# Minibinder variants against an ImmA/IrrE family metallo-endopeptidase

The target was an ImmA/IrrE family metallo-endopeptidase.

Target sequence: MYHPWRRFRGLARWTLTQTTLPGDLAGLTIWPAGVVALDCRLSQVERRCTICHELVHIERGPVPDDDRLAAREESTVEREVARRLIELQPLGEALAWSRHISEAADALWVTEDVLRVRLEHLQPSERIYLSDRLAFREQCEEIT

Starting binder: AKAFDVPVRAVNVEIVIAAVLEVFRDAAREGVRLTPEEGRRRIRAAVARHNARAGGPTGERRVWVRKRN

Predicted structure:
């Protein structure tokens, strides 16, 4: 299982802290201070996804100033997070057993948003793999 | 989760942290959920107020703010 928290702890220049953040603020990253603060009220799953998200930002470098370029960078980061946290085989297993996206996300230990991003950006070979996997599930559902 | 970048000029990092926490605390008291545009506007204004108390801006800071879903 991918453990973004362990990889983050290995970064000598960056500090991760958890504290109560006001309102709906979930996290704060300050460049170049090397600080990431996360809201301590995040669920374990939310924290795992958020730590991975901030780690990808750190690896990719500072976000561009331009709003359009910044939005593009954020989308790229979201896709990378989803690929790191959700491997193809576990994805197929979760979809085969689950009836709803929420059940699949729980089984994969990710938020629904992360799972949706993964599903929206499947490579052609991955679509074939999942199609075959889900066809087996449909056969089982027809037995009644 | 919505995230947005806020480039600001600040005396130090503590001013940026204080400004962001102030903005989100005030928004919560008002019952307001900030758009990225309004969040950036309020954060810049708060940083400017804190800079004025501390003797003006000295260096550029970049802040990536993440909101709950």
């Amino acid at each position: 299982m991918y453990h973004p928290w362990r990889r983050f702890r290995g970064l000598a220049r960056w500090t991760l802290t958890q504290t109560t953040l006001p309102g709906d603020l979930a996290g704060l990253t300050i460049w170049p201070a090397g600080v990431v603060a996360l809201d301590c009220r995040l669920s374990q799953v939310e924290r795992r996804c958020t730590i991975c998200h901030e780690l990808v930002h750190i690896e990719r470098g500072p976000v561009p100033d331009d709003d359009r370029l910044a939005a593009r960078e954020e989308s790229t980061v979201e896709r990378e997070v989803a690929r790191r946290l959700i491997e193809l085989q576990p994805l197929g297993e979760a979809l085969a057993w689950s009836r709803h996206i929420s059940e699949a996300a729980d089984a994969l230990w990710v938020t629904e948003d992360v799972l949706r991003v993964r599903l929206e950006h499947l490579q052609p070979s991955e679509r074939i793999y999942l199609s075959d996997r889900l066809a087996f599930r449909e056969q089982c559902e027809e037995i009644t | 989760a919505k995230a947005f970048d806020v480039p600001v000029r600040a005396v130090n990092v503590e001013i940026v942290i204080a400004a962001v926490l102030e903005v989100f605390r005030d928004a919560a008291r008002e019952g307001v959920r900030l758009t990225p545009e309004e969040g950036r506007r309020r954060i810049r204004a708060a940083v400017a107020r804190h800079n004025a108390r501390a003797g003006g801006p000295t260096g550029e800071r970049r802040v990536w703010v993440r909101k709950r879903n």

All structures and outcomes here were computed, and none was confirmed by experiment.

## The second strand and first helix

The first variant put Arg62Pro into the binder's second strand. Arg62 had paired backbones with target Trp31 and packed against it, while hydrogen-bonding to the target's Val63 backbone and forming a salt bridge with its Asp65. Carrying proline, the binder was probably weaker than the starting baseline. It could not be placed reliably, but proline lacks an amide hydrogen and plausibly disrupted the strand pairing.

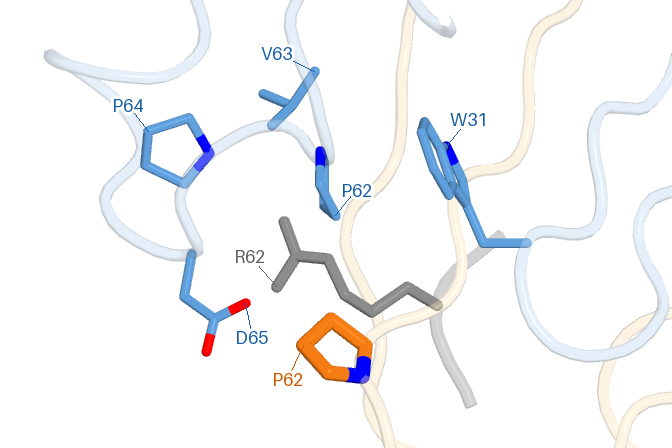
Arg62Pro near target Trp31, Val63 and Asp65, with the old side chain gray, the new one orange and target residues blue. Throughout, dashed lines are the polar contacts of just the one model drawn; only those that persist from model to model count as bonds in the text.

Next came Arg33His, Arg62Leu and Val65Leu. The binder's loop residue Arg33 had formed a salt bridge with target Asp24, and its strand residue Val65 had rested on target Leu25. The computed result was weaker binding. The pose was uncertain, and although losing the arginines' charges may have hurt, no single mutation could be blamed.

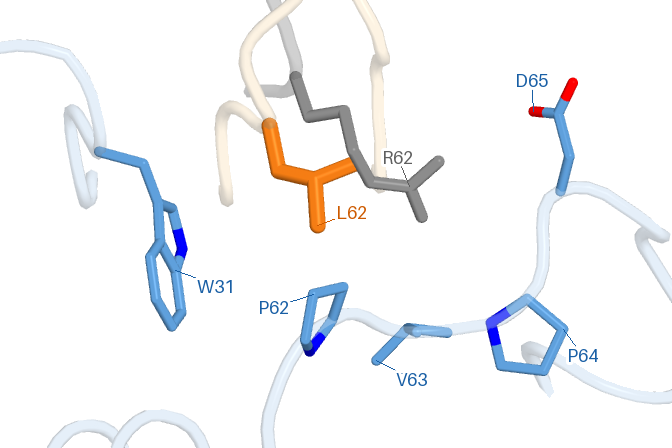
Arg62Leu beside target Trp31, Pro62 and Asp65.

Leu21Asp and Phe24Tyr, in the binder's first helix, were combined with Arg62Tyr. Both helix residues had touched target Pro22, and Phe24 also met target Leu25. With these mutations in place, predicted affinity fell. No dependable pose emerged; adding polar groups to a greasy patch was one possible cost.

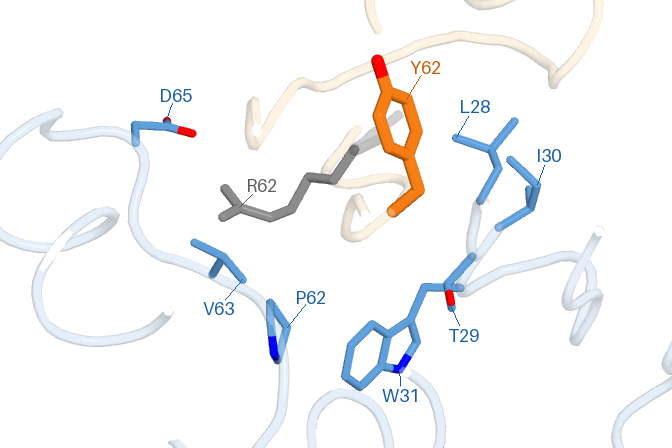
Arg62Tyr with target Leu28 through Trp31, Val63 and Asp65.

Val65Ser changed only the binder valine lying against target Leu25. This variant was probably a weaker binder than the baseline. Its placement was unresolved, but a small, polar serine would offer leucine little to pack against.

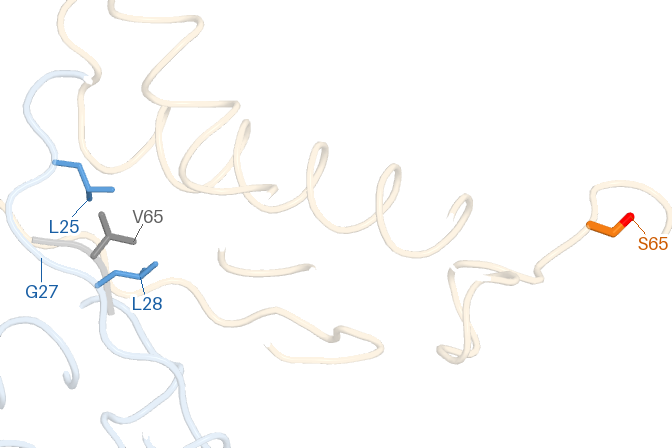
Val65Ser overlaid on the earlier pose, near target Leu25, Gly27 and Leu28.

Phe24Met replaced the binder's aromatic ring over target Pro22 and Leu25. Modelling gave weaker binding. The new contacts could not be trusted, though flexible methionine may have covered this patch less well than a flat ring.

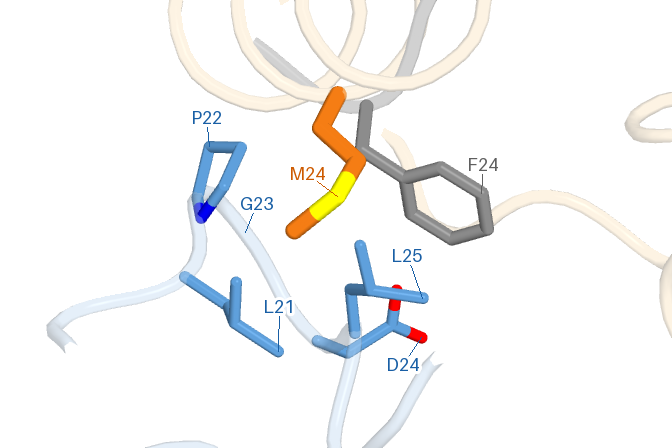
Phe24Met superimposed on the earlier pose, beside target Pro22 and Leu25.

Val65Trp put a much larger side chain at the binder's strand contact with target Leu25. Predicted affinity dropped. There was no reliable structure to inspect, but hydrophobicity alone seemed insufficient, and the indole may have been too bulky.

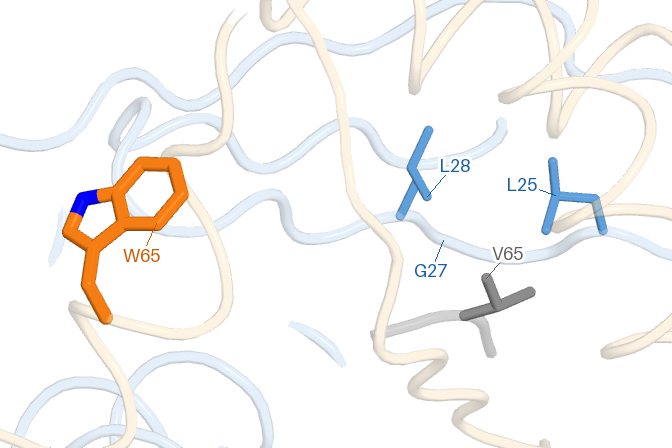
Val65Trp laid onto the earlier pose, with target Leu25, Gly27 and Leu28.

Val65Thr kept the branched shape of that same valine, exchanging a methyl for a hydroxyl. With threonine, the binder was again expected to be weaker. Its pose was doubtful, but so conservative a change suggested that nonpolar character mattered beside target Leu25, as well as size.

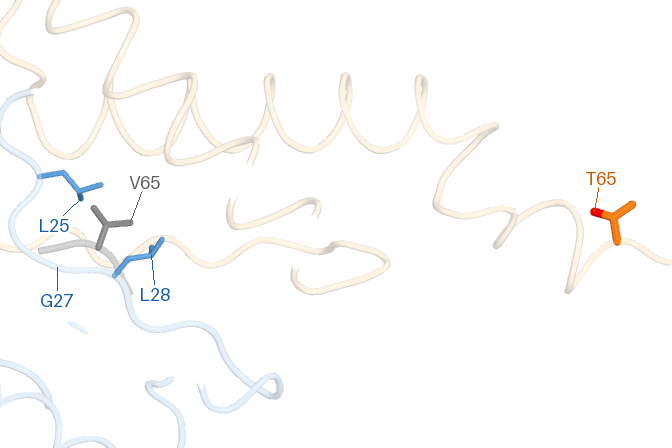
Val65Thr in the earlier pose, next to target Leu25, Gly27 and Leu28.

## The second strand and terminal loop

Ala28Arg, Arg66Val and Asn69His came together. In the binder, helical Ala28 had grazed target Gly23, and terminal Asn69 had hydrogen-bonded to target Asp113. Arg66 had paired backbones with target Ala26 and Gly27, contacted target Thr50 and His53, and formed a salt bridge with target Glu54. Computed binding was weaker. No clear pose resulted; valine's inability to match arginine's reach and charge was one candidate cause.

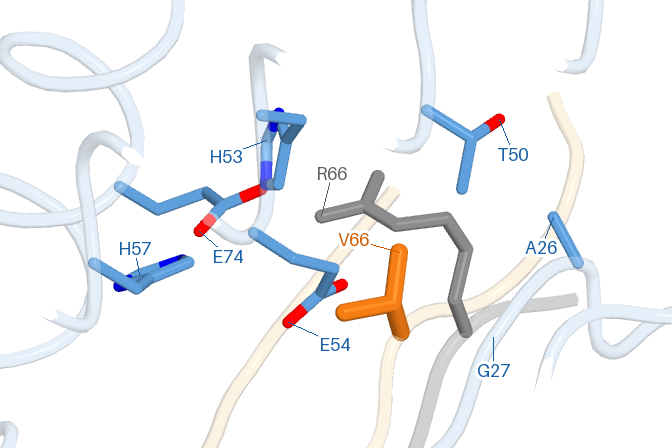
Arg66Val among target Gly27, Thr50, His53 and Glu54.

Arg62Tyr was then tried alone, replacing the binder arginine that spanned target Trp31, Val63 and Asp65. Predicted affinity fell. The geometry was uncertain, but tyrosine may have given up the salt bridge without supplying anything in return.

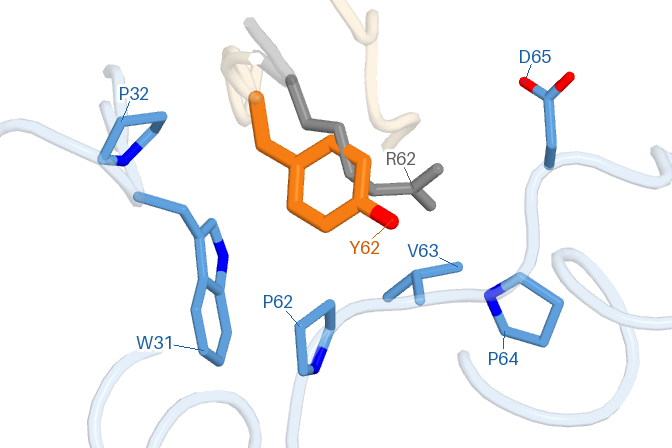
Arg62Tyr near target Trp31, Pro32 and Asp65.

Another variant joined Arg62Tyr to Lys67Arg and Asn69Arg. Binder Lys67 had only brushed target Asp24 and Ala26, while Asn69 had bonded to target Asp113. This binder, too, was probably weaker than the baseline. It lacked a credible pose, and the added arginines apparently did not offset the tyrosine.

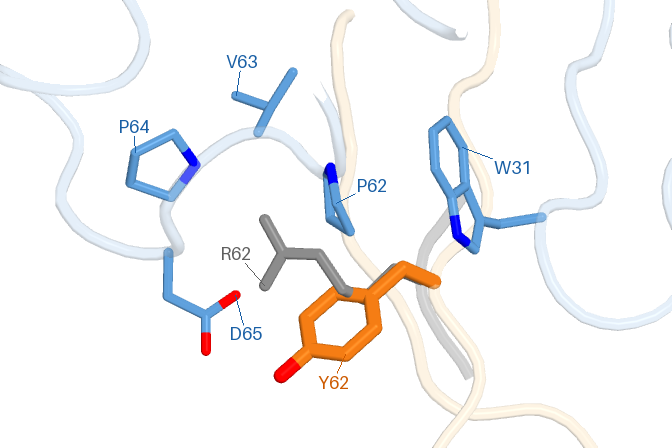
Arg62Tyr alongside target Trp31 and Pro62 through Asp65.

Leu21Phe, Arg62Ser and Arg68Tyr altered the binder's helix contact with target Pro22, its strand contact with target Trp31, and its terminal loop. There Arg68 had bonded to the backbones of target Asp24 and Arg41 and formed salt bridges with target Asp39 and Glu46, while sitting near Arg41's positive charge. The prediction was weaker binding. With no trustworthy contacts, the cause stayed open.

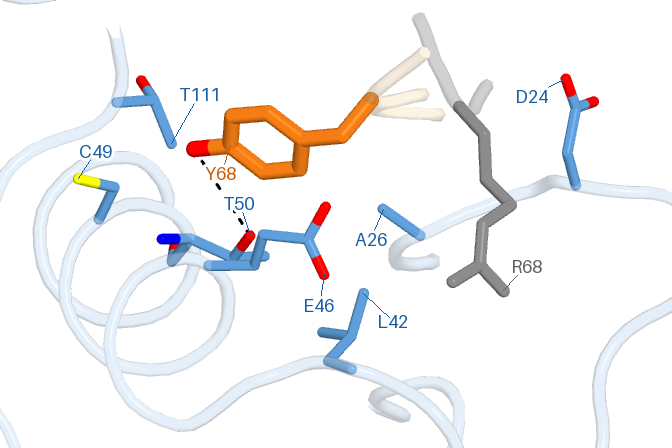
Arg68Tyr with target Asp24, Ala26, Leu42 and Glu46.

Phe24Leu, Arg66Tyr and Arg68Val replaced the binder's ring over target Pro22 and Leu25 and its arginines facing target Glu54, Asp39 and Glu46. Once these went in, modelled affinity declined. The binding mode was unclear, and lost packing or lost charge pairing could each have contributed.

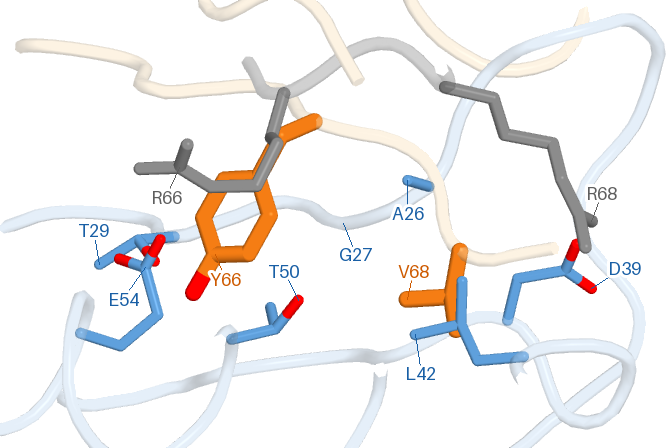
Arg66Tyr and Arg68Val overlaid on the earlier pose, near target Asp39, Leu42, Thr50 and Glu54.

Arg68His, still on the starting binder, changed only the arginine between target Asp39, Glu46 and Arg41. Carrying histidine, the binder was predicted to be far stronger, and it became the baseline. His68 kept the backbone bond to target Asp24, hydrogen-bonded to target Asp39, and nestled against those residues and the target's Ala26, Arg41 and Leu42. A compact, largely neutral ring probably fitted this niche while relieving repulsion from Arg41, outweighing the lost salt bridges.

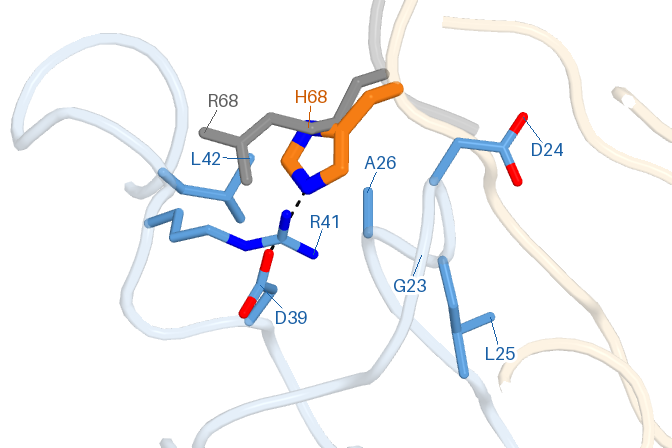
Arg68His among target Asp24, Ala26, Asp39, Arg41 and Leu42.

## The strand pairing and its flanks

Arg61Ile, Val63Arg and Val65Gln all lay in the binder's second strand. In the new baseline these positions made only glancing contact: Arg61 with target Trp31 and Pro32, Val63 with target Thr29 and Ile30, and Val65 with target Leu25 and Gly27. Computed binding was far weaker. No pose was convincing, and such light contacts did not explain the size of the loss, though polar replacements for the valines may have suited the hydrophobic surface poorly.

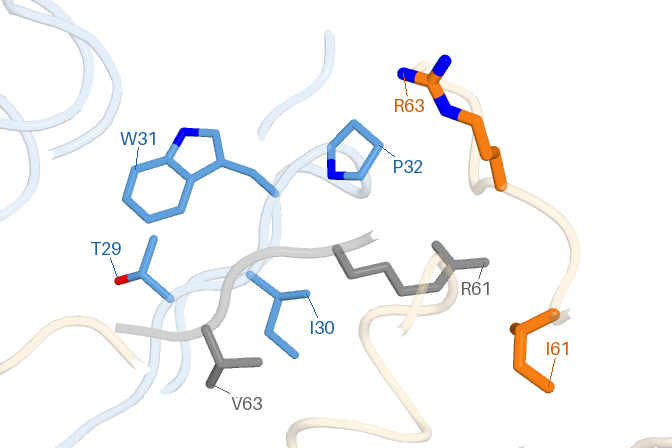
Arg61Ile and Val63Arg placed on the earlier pose, along target Thr29 through Pro32.

Trp64Arg replaced a binder residue that paired backbones with target Thr29 and lay against target Trp31 and Glu74. With arginine there, predicted affinity rose, and the mutation joined Arg68His in the baseline. Arg64 kept the pairing and the Trp31 contact, formed salt bridges with target Glu54 and Glu74, and packed against and hydrogen-bonded to target His57. Its charge likely suited this acidic, polar site well enough to outweigh binder Phe24 losing contact with target Pro22.

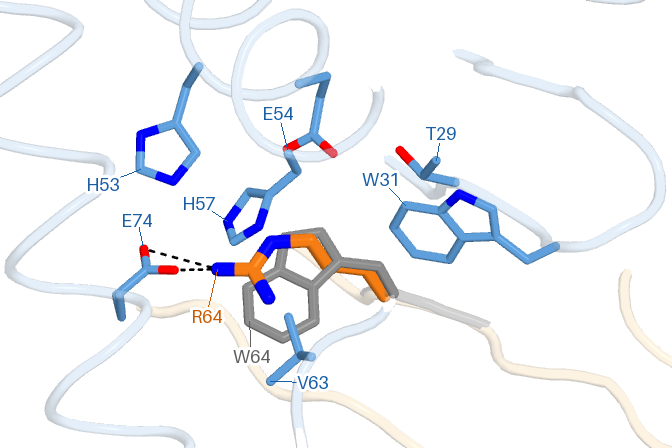
Trp64Arg with target Thr29, Trp31, Glu54, His57 and Glu74.

Lys67Arg was tried alone, at the binder position skimming target Asp24 and Ala26. The variant probably bound about as well as the baseline, so lysine stayed. Arginine made the same faint contacts, as one might expect when charge is conserved at the edge of an interface.

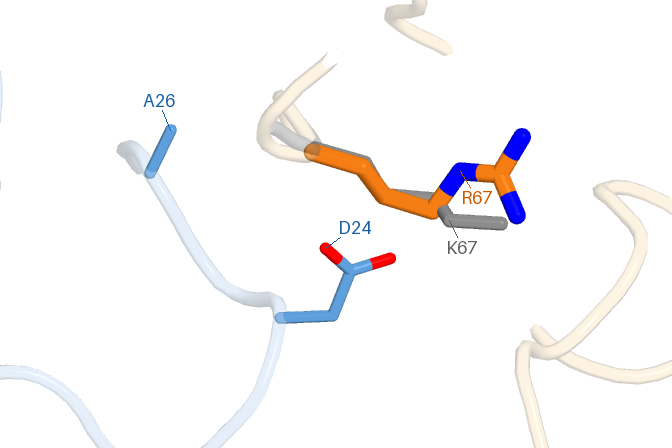
Lys67Arg beside target Asp24 and Ala26.

Asp5Trp, in the binder's first strand, came with Arg61Tyr and Arg62Thr. Asp5 had leaned on target Val63, Arg61 had grazed target Trp31 and Pro32, and Arg62 still engaged target Trp31, Val63 and Asp65. Modelling gave tighter binding, and all three mutations were kept.

Trp5 spread across target Trp31, His57, Pro62 and Val63, and Tyr61 settled on target Pro32. Thr62 retained the backbone bond to target Trp31 and touched target Pro62. Binder Arg64 also gained a hydrogen bond to target His53 and packing against target Glu54. The smaller threonine may have made room for tryptophan, with new packing repaying the lost salt bridge, but no variant separated these contributions.

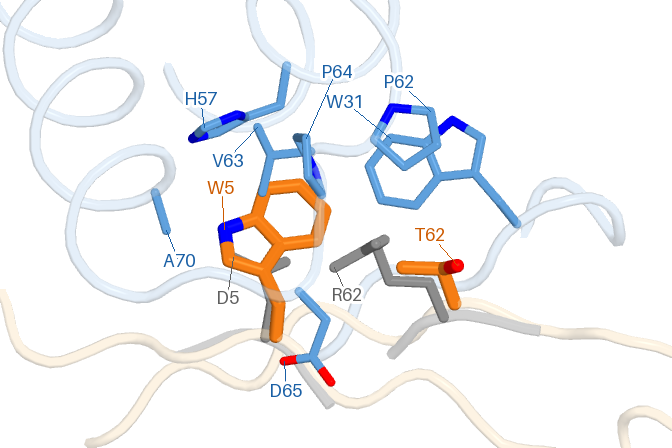
Arg62Thr and Asp5Trp near target Trp31, His57, Pro62, Val63 and Asp65.

## The whole interface

The best design carried Asp5Trp, Arg61Tyr, Arg62Thr, Trp64Arg and Arg68His, and was predicted to bind far better than the start.

Final binder: AKAFWVPVRAVNVEIVIAAVLEVFRDAAREGVRLTPEEGRRRIRAAVARHNARAGGPTGEYTVRVRKHN

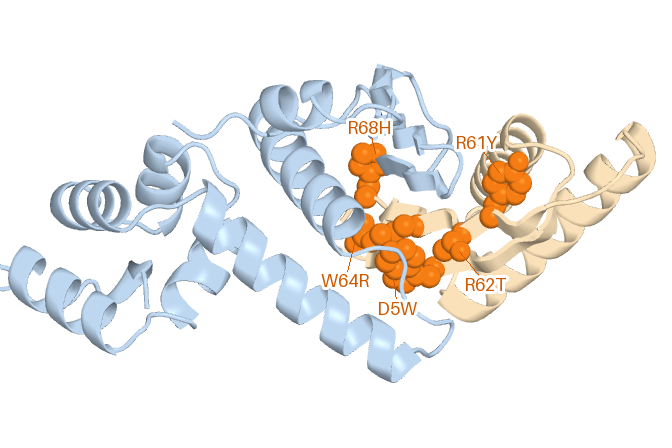
The final complex, with the target pale blue, the binder pale orange and side chains that differ from the start as orange spheres.

The predictions favored a binder whose backbone at positions 62, 64, 66 and 68 paired with the target between Trp31 and Asp24. The clearest side-chain gains were histidine at 68, beside target Asp39 and Arg41, and arginine at 64, facing target Glu54 and Glu74. Binder Trp5, Tyr61 and Thr62 were favored as a set around target Trp31, Pro32 and Pro62. The first helix supplied a nonpolar face, with phenylalanine preferred at 24, and valine fared best at strand position 65.

The predictions argued against polar or very bulky residues at binder position 65, methionine at 24, and proline or tyrosine at 62. Binder Arg66 seemed worth keeping, although it was only ever replaced alongside other mutations.